# Designing an antibody Fv against a Mor domain protein

The target is a Mor transcription activator domain-containing protein from Syntrophorhabdus, and the sequence used here may be a single domain of it. The site lies in the C-terminal half of this sequence, on a highly charged surface of helices and short loops.

Target sequence: MVSNSEILSRLTGDFKVVAELVGVEAALEISRTFGGLTLSIPKLSFIHREERDEEIRNAYDRGEPVRKLTLRYGLTVRQIYTILKEETRGDSK

Starting Fv: VH: EVQLVESGGGVVQPGRSLRLSCAASGFTFSDYRMHWVRQAPGKGPEWVAVIRGKSGKSHSADSVKGRFTISRDNSFNTLYLQMNSLGPEDTAVYYCARLRRPEGPEESGDSLDFWGQGTLVTVSS VL: QSVLTQPPSVSGAPGQRVTISCTGSSSNIGAGFFVHWYQQLPGRAPKLLIFDDDERPSGVPDRFSGSKSGTSASLAITGLQTEDEAYYYCQSRQEGTPPFVFGGGTKVTVL

Predicted structure:
């Protein structure tokens, strides 16, 4: 039976770093599904920004004051109103 | 020129349903939150509901929650209010209104900058 | 029972100044929300008259002005004219439900 340590020793480059981070079993699943492909890994801050922005919009629509939103999310009044304009889908520049 | 034209009002019996429409023109409809506001005879306006421009998420007043549904069709620039289980307390002129978009960081975007002429709904027992 | 309280009527002669009060609470005007004012001529839709406490939309004469202090706001009309005879409503946001609140309206009568 091939150990996880032995499998790691067979990996090289950036994918070995990925395997060390997520574990060998998950890394092999990634390789099985996407092997030979080039993937763009999004920034984590981009992913969470859209969820945060939607939470802000929902809270505002329910009557939360902008001042409470600035404190809760660590944003300026200007940033809150930019999020509320809705023309920004959460992909704010 | 911004125009909002409501239609679909009328006289209905208690317990019945009615669907209001609001035709919008003169602006990019999908960029704006839209509201329904009603005004009973001899009273001030009462907020009914809001719907977002693109996502279509909505919120309604507790007095109409579960009975009224706000919706929109951005391809036809039309706002709707489906009103079910109508009672005498729902008798009012119903206005559609556009929520102002802020032009700068100091502006609130909390005002209703254009209103339609309204459509009368009378619930008569 | 409107959330924001306005006097039911005020009157003045042409050229005079009238004021309309709008009294809220710590959950709306007192929470720092802006106050907006609408003019409704008989048989017409409401028209935005003042927004964000004291801003005039394009086309609104400068004889209309707004102010806010504490939990209350005020609309002033100077140089009162016969075309100012209308209903005037204040509006604000509110913490919780409903998130948009209005006054009961004030009839301005020009004597």

Nothing here is measured: all structures and outcomes are computed predictions. Numbering is sequential along each chain. Binder residues carry VH or VL, and all others belong to the target. Each mutant is built on and compared with the incumbent, the best design so far.

## CDR-L3 and the VH loops

The first mutant is VL p.Arg93Leu, in CDR-L3. The starting Fv cannot be placed reliably on the target, so the arginine has no assignable contacts. For this binder, the change is predicted to hinder binding. The mutant's placement is also uncertain, leaving no structural explanation, and the arginine stays.

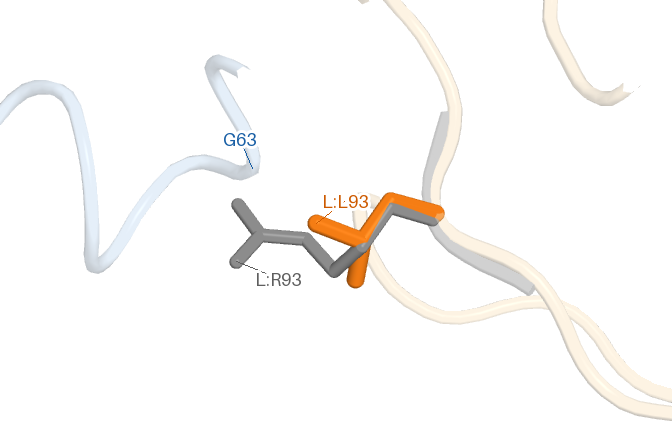
VL p.Arg93Leu near target Gly63, with the old binder laid onto the new pose, the old side chain in gray, the new one in orange and the target in blue. Here and below, any dashes link polar atoms that lie close in one sampled model; the text follows the consensus of the predictions, so the two can differ.

VH p.Arg33Lys exchanges one positive side chain for another in CDR-H1, again with no known partner. Introducing it is expected to leave binding about where it is. No dependable pose emerges, and the change is not kept.

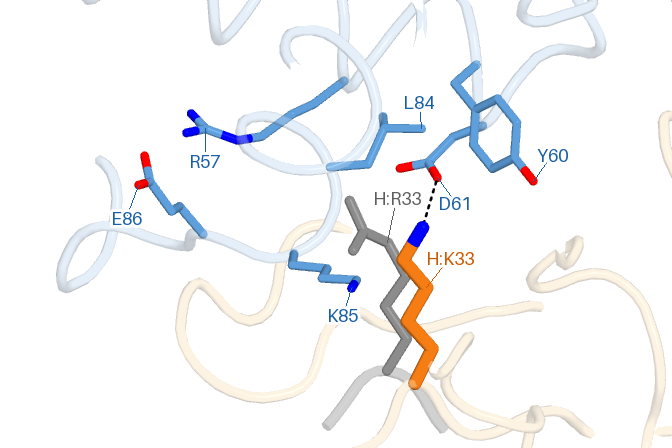
VH p.Arg33Lys with target Arg57, Tyr60, Asp61, Leu84, Lys85 and Glu86.

VH p.His59Trp puts a larger aromatic ring in CDR-H2, where the histidine's contacts are unknown. By the prediction, it probably makes little difference to binding. The larger ring alone does not settle the Fv on the target, and the starting design remains the incumbent.

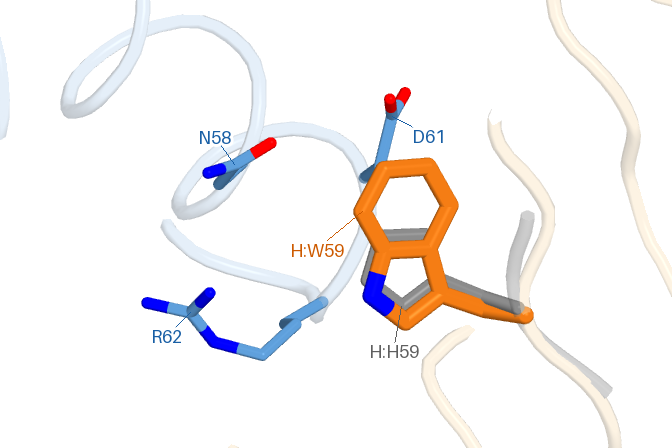
VH p.His59Trp with target Asn58, Asp61 and Arg62.

VH p.Asp110Pro replaces a CDR-H3 aspartate whose partners are likewise unresolved. Think of it as a predicted downgrade to binding. Proline removes a carboxylate and restricts the backbone, but without a trustworthy pose neither effect can be blamed.

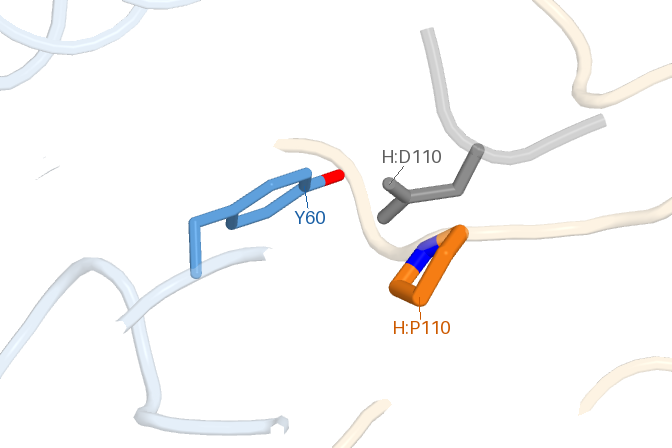
VH p.Asp110Pro beside target Tyr60.

## CDR-H2 and the middle of CDR-H3

VH p.His59Trp/p.Glu107Pro combines the tryptophan with a proline in CDR-H3, at positions still lacking defined contacts. This variant is modelled as a stronger binder than the incumbent and takes its place.

A pose now emerges, with VH Trp59 lying against target Asp61 and VH Pro107 against Tyr81. Since the tryptophan alone is neutral, the proline appears to make the difference, by itself or together with it. Proline rings pair well with aromatic faces, and this one may also steady the long loop.

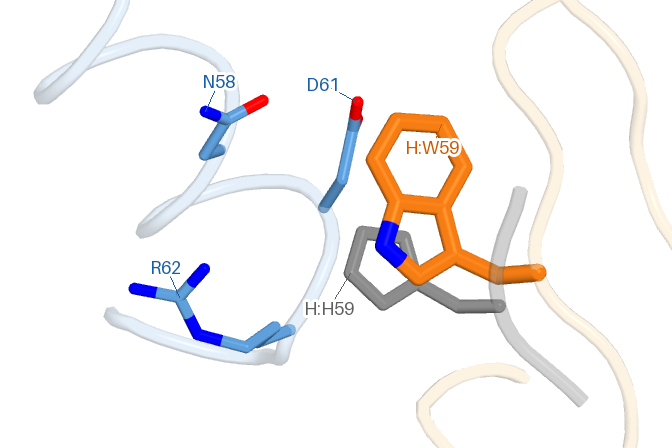
VH p.His59Trp in the double mutant, with target Asn58, Asp61 and Arg62.

VH p.Pro102Ile changes a CDR-H3 proline that rests on target Lys85. The computed outcome is a gain in binding, and the mutant becomes the incumbent.

The isoleucine only grazes Lys85, so its own contact does not explain the gain. Elsewhere, VH Arg33 comes to lie against Thr88, and VH Arg52 meets Glu87 in a salt bridge. Releasing the proline's backbone constraint may let the neighbouring loops seat better.

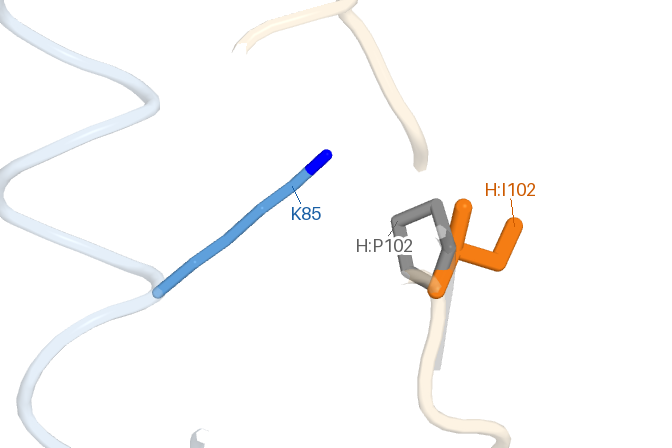
VH p.Pro102Ile beside target Lys85.

## The VL loops and the surface around target Tyr60

VH p.Lys54Leu/VL p.Phe33Trp alters a CDR-H2 lysine with no lasting contact and a CDR-L1 phenylalanine that sits on target Pro65. For this binder, the pair is predicted to hinder binding, and it is dropped.

VH Leu54 reaches Gly90 and Asp91, while VL Trp33 covers Tyr60, Gly63, Glu64 and Pro65. More contact is evidently not enough. Trading a positive charge for a hydrophobic group near an aspartate could be the cost, though the changes are not tested singly.

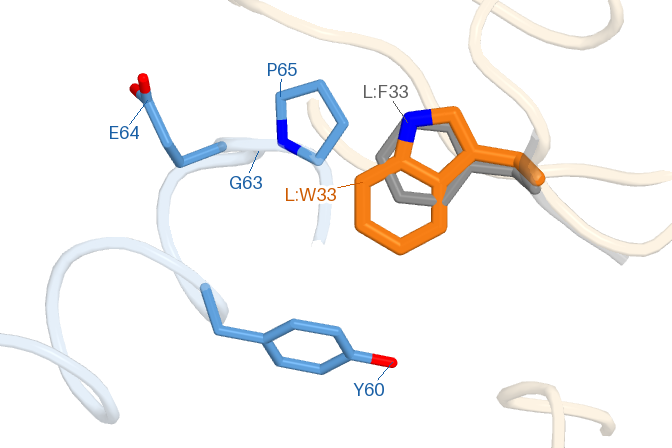
VL p.Phe33Trp with target Tyr60, Gly63, Glu64 and Pro65.

In VH p.Ser108Leu/VL p.Arg93Tyr, the outgoing serine hydrogen-bonds to target Lys85, and the arginine lies along Tyr60 and bonds to its backbone. Introducing the pair is expected to lower binding sharply. The Fv no longer has a reliable placement. Leucine cannot make the serine's side-chain bond, and tyrosine lacks arginine's flexible reach and charge, so either could be responsible.

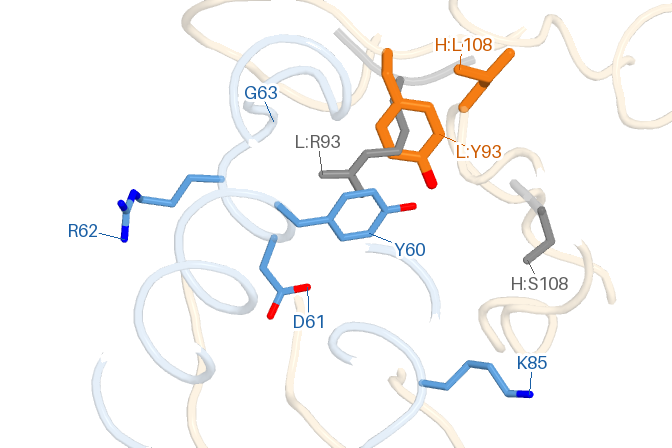
VL p.Arg93Tyr and VH p.Ser108Leu with target Tyr60, Asp61, Arg62, Gly63 and Lys85.

VH p.Asp110Thr/VL p.Glu95Trp removes two acids. The aspartate touches and hydrogen-bonds to target Tyr60. The glutamate rests on Pro65 and Lys68 and forms a salt bridge with the latter, though it also sits near the like-charged Glu64.

Think of this pair as a large downgrade to modelled binding. The pose becomes uncertain. Any relief of repulsion is presumably outweighed by losing one or both carboxylates, or by the tryptophan's bulk.

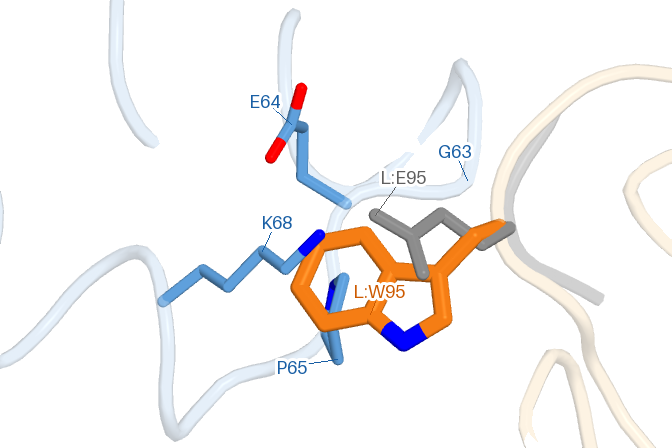
VL p.Glu95Trp, laid onto the earlier design's pose, with target Gly63, Glu64, Pro65 and Lys68.

VL p.Phe33Tyr/p.Gly96Lys adds a hydroxyl to the ring on target Pro65 and a long side chain where glycine skims Arg62 and Gly63. This variant is predicted to be a much weaker binder than the incumbent. Its contacts cannot be read with confidence. Lysine might crowd the target loop or repel Arg62, but a cost from the tyrosine cannot be excluded.

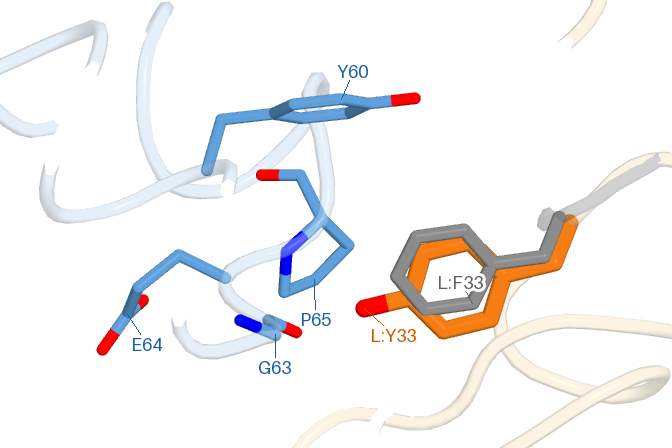
VL p.Phe33Tyr, laid onto the earlier design's pose, with target Tyr60, Gly63, Glu64 and Pro65.

## The VH loops along the target helices

VH p.Pro105Val/p.Asp110Glu replaces the proline resting on target Arg78 and lengthens the acid bonded to Tyr60. The computed outcome is a large loss of binding, with no well-defined pose. Charge is conserved, which suggests a problem of geometry: valine may reshape CDR-H3, or glutamate may overshoot its partner.

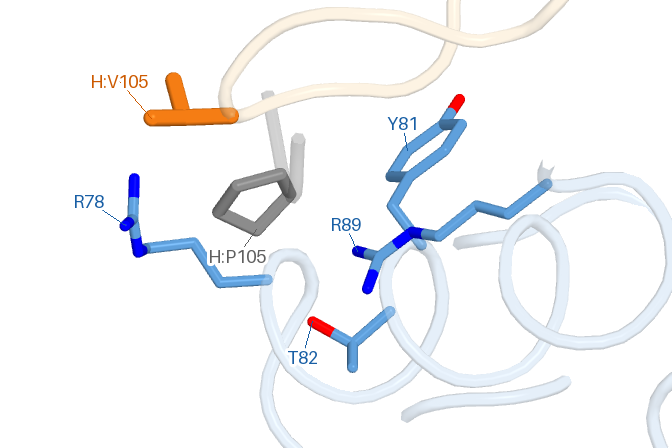
VH p.Pro105Val, laid onto the earlier design's pose, with target Arg78, Tyr81, Thr82 and Arg89.

VH p.Tyr32Leu/p.Arg101Glu changes a CDR-H1 tyrosine with no persistent contact and a CDR-H3 arginine that bonds to the target Thr88 backbone and leans on Arg89. For this binder, the pair is expected to hinder binding severely. The complex cannot be placed with confidence. Glutamate's side chain cannot donate the arginine's hydrogen bond, and the tyrosine may be supporting the loops from within.

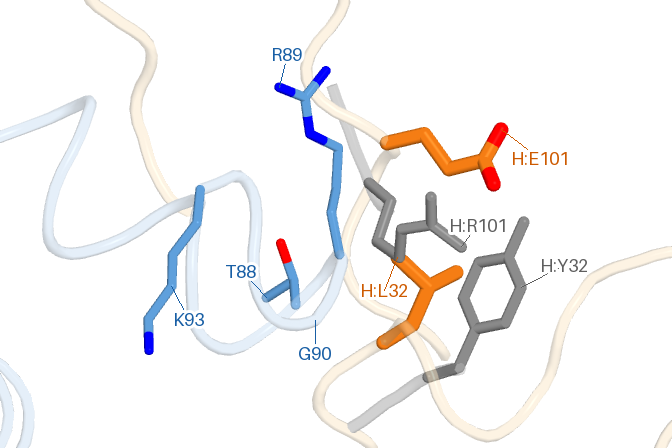
VH p.Arg101Glu and VH p.Tyr32Leu with target Thr88, Arg89, Gly90 and Lys93.

VH p.Lys57Val/p.Ser108His replaces residues that hydrogen-bond to target Asn58 and Lys85, respectively. Introducing the pair is predicted to lower binding, so the incumbent stands.

VH Val57 only brushes Asn58, and VH His108 lies against Tyr81. VL Arg93 gains a bond to the Asp61 backbone, but VH Arg33 leaves Thr88 and VH Glu106 loses its salt bridge to Arg78. The new contacts apparently do not repay the lost polar ones.

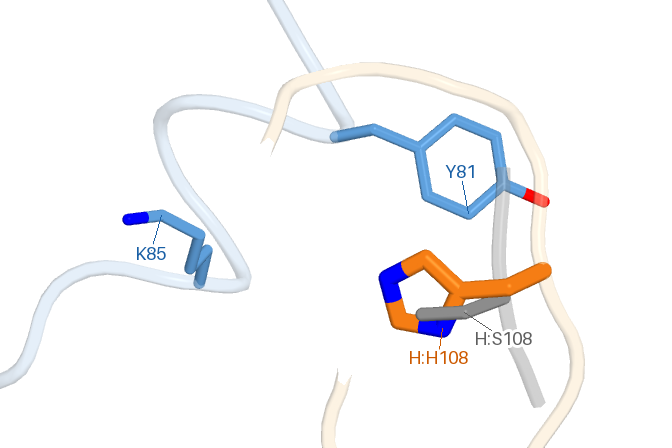
VH p.Ser108His with target Tyr81 and Lys85.

VH p.Asp31His/p.Pro105Thr alters a CDR-H1 aspartate in glancing contact with target Thr88 and Gly90, along with the proline on Arg78. Think of it as a major predicted downgrade to binding. No reliable pose remains. Both mutants lacking VH Pro105 fare badly, which suggests that its ring shapes the loop, although each carries a second change.

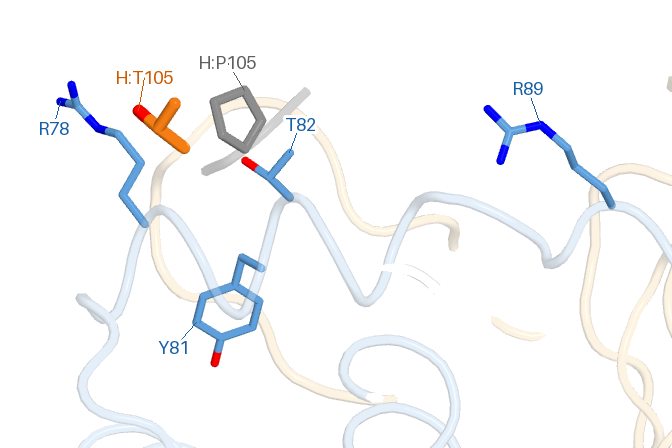
VH p.Pro105Thr with target Arg78, Tyr81, Thr82 and Arg89.

## CDR-L1 and the target loop at Pro65

VL p.Phe33Trp/p.Pro99Glu enlarges the ring on target Pro65 and replaces a CDR-L3 proline that just reaches Asp61, Arg62 and Gly63. This variant is modelled as a stronger binder than the incumbent, and both changes carry forward.

VL Trp33 again spans Tyr60, Gly63, Glu64 and Pro65, while VL Glu99 holds no regular contact. VL Gly96 and VL Thr97 gain backbone-to-backbone hydrogen bonds with Gly63 and Arg62, respectively, and VL Arg93 bonds to the Asp61 backbone. In exchange, VL Arg93 stops lying along Tyr60, VH Arg33 leaves Thr88, and VH Arg52 loses its salt bridge to Glu87.

The tryptophan touches the same residues in the weaker mutant with VH Leu54, so its partner change matters. Removing the proline may free CDR-L3 to align with the target backbone.

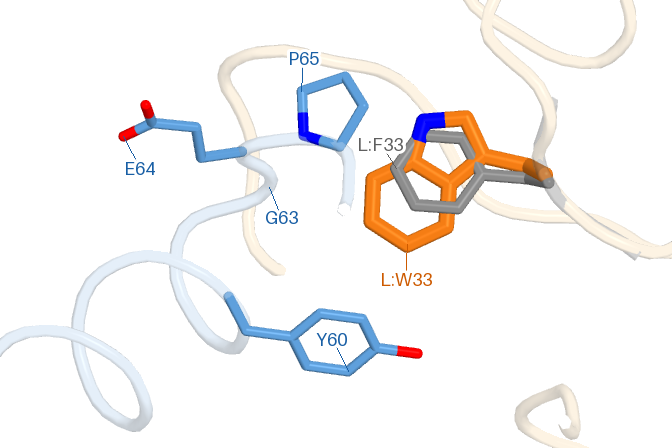
VL p.Phe33Trp beside target Tyr60, Gly63, Glu64 and Pro65.

VH p.Pro107Val/VL p.Trp33Arg replaces the proline on target Tyr81 and the tryptophan covering Tyr60 and the Pro65 loop. The predicted outcome is a large loss of binding.

VH Val107 has no stable contact, and VL Arg33 makes only a hydrogen bond to the Gly63 backbone. VH Arg52 picks up Arg57 and VH Lys54 moves from Asp91 to Glu87 and Arg89, while VH Lys57 loses Asn58 and VH Pro105 loses Arg78. One or both rings probably help to seat the whole Fv.

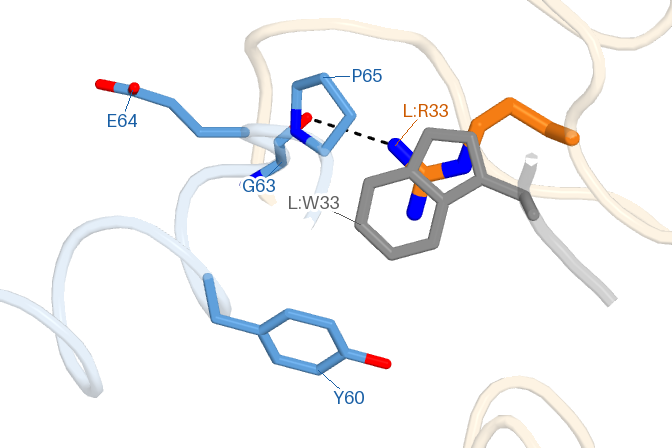
VL p.Trp33Arg with target Tyr60, Gly63, Glu64 and Pro65.

## The VH loops around target Lys85 and Glu87

VH p.Arg52Gln/p.Gly53Tyr changes neighbours in CDR-H2. The arginine forms salt bridges with target Glu54 and Asp61, hydrogen-bonds to Asn58 and lies against Glu87, which the glycine scarcely meets. For this binder, the pair is computed to be roughly binding-neutral, and it is not adopted.

VH Gln52 bonds to Asp61 and still touches Glu87. VH Tyr53 rests on Glu87 and bonds to it through its own backbone, while VH Lys54 leaves Asp91. The new contacts may offset the lost salt bridges.

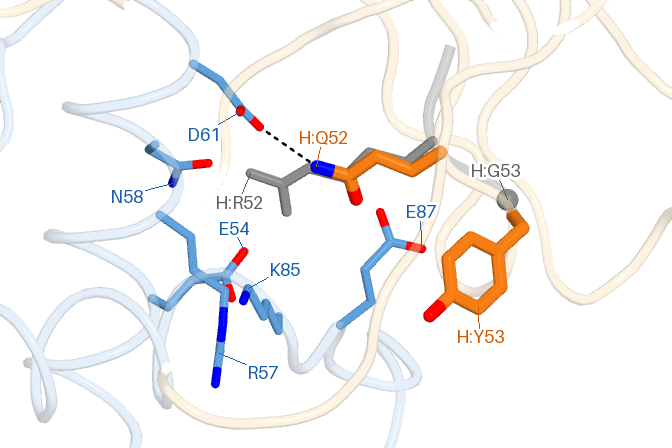
VH p.Arg52Gln/p.Gly53Tyr with target Glu54, Arg57, Asn58, Asp61, Lys85 and Glu87.

VH p.Arg101Gly/p.Ile102Thr shrinks two CDR-H3 residues with faint contacts, the arginine to target Thr88 and Arg89 and the isoleucine to Lys85. Introducing the pair is expected to lower binding.

The pose shifts. VH Gly101 keeps no firm contact, while VH Thr102 meets Tyr81 and Lys85 and bonds through its backbone to Arg78. VH Asp31 gains Lys85, and VH Arg33 trades its Glu87 salt bridge for Leu84. VH Pro105 comes off Arg78, and VL Glu95 no longer rests on Lys68. A more flexible loop may be settling into a poorer fit.

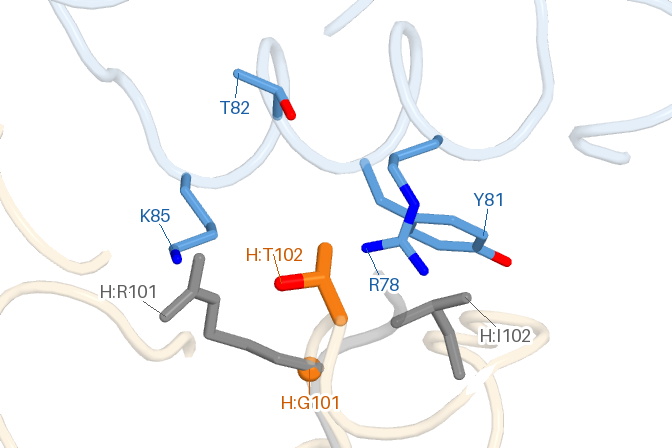
VH p.Arg101Gly/p.Ile102Thr with target Arg78, Tyr81, Thr82 and Lys85, the old binder laid onto the new pose.

## The whole interface

The best design carries VH p.His59Trp/p.Pro102Ile/p.Glu107Pro and VL p.Phe33Trp/p.Pro99Glu. It is predicted to bind far better than the starting Fv, with moderate confidence in the modelled interface.

Final Fv: VH: EVQLVESGGGVVQPGRSLRLSCAASGFTFSDYRMHWVRQAPGKGPEWVAVIRGKSGKSWSADSVKGRFTISRDNSFNTLYLQMNSLGPEDTAVYYCARLRRIEGPEPSGDSLDFWGQGTLVTVSS VL: QSVLTQPPSVSGAPGQRVTISCTGSSSNIGAGWFVHWYQQLPGRAPKLLIFDDDERPSGVPDRFSGSKSGTSASLAITGLQTEDEAYYYCQSRQEGTPEFVFGGGTKVTVL

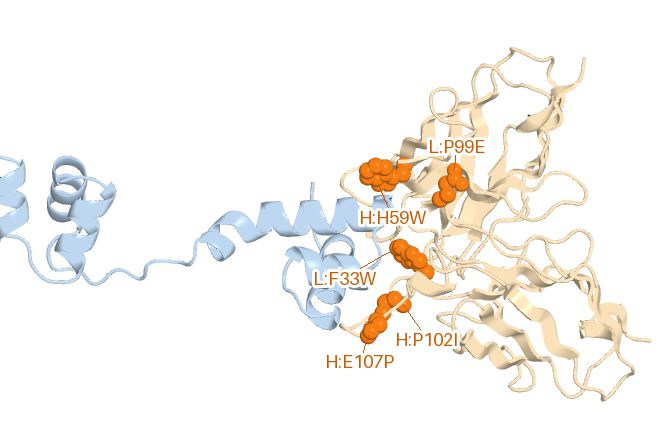
The final complex, with the target in pale blue, the binder in pale orange and the side chains that differ from the start as orange spheres.

The predictions favor rings against this target's exposed helices and loop: VH Pro107 on Tyr81, VH Pro105 on Arg78, VH Trp59 on Asp61 and Arg62, and VL Trp33 over Tyr60 and the Pro65 loop. Proline's value depends on position, since isoleucine is preferred at VH 102 and glutamate accompanies the better CDR-L3 fit at VL 99.

Around these rings, they favor matched polar groups. VH Arg33 and VH Arg52 face the acidic patch of Glu54, Asp61 and Glu87, although VH Gln52 with VH Tyr53 serves about as well. VL Glu95 pairs with Lys68, VH Asp110 with Tyr60 and VH Lys57 with Asn58. VL Arg93, VL Gly96 and VL Thr97 hold the target backbone between Tyr60 and Gly63, and the CDR-H3 backbone holds Lys85.

The cautions rest mostly on paired changes. The predictions disfavor bulk at VL 96 or VH 108, removal of the rings at VH 105, VH 107 or VL 33, and replacement of VH Arg101, VH Asp110, VL Arg93 or VL Glu95. They also disfavor hydrophobic contact gained at the expense of a hydrogen bond on this highly charged surface.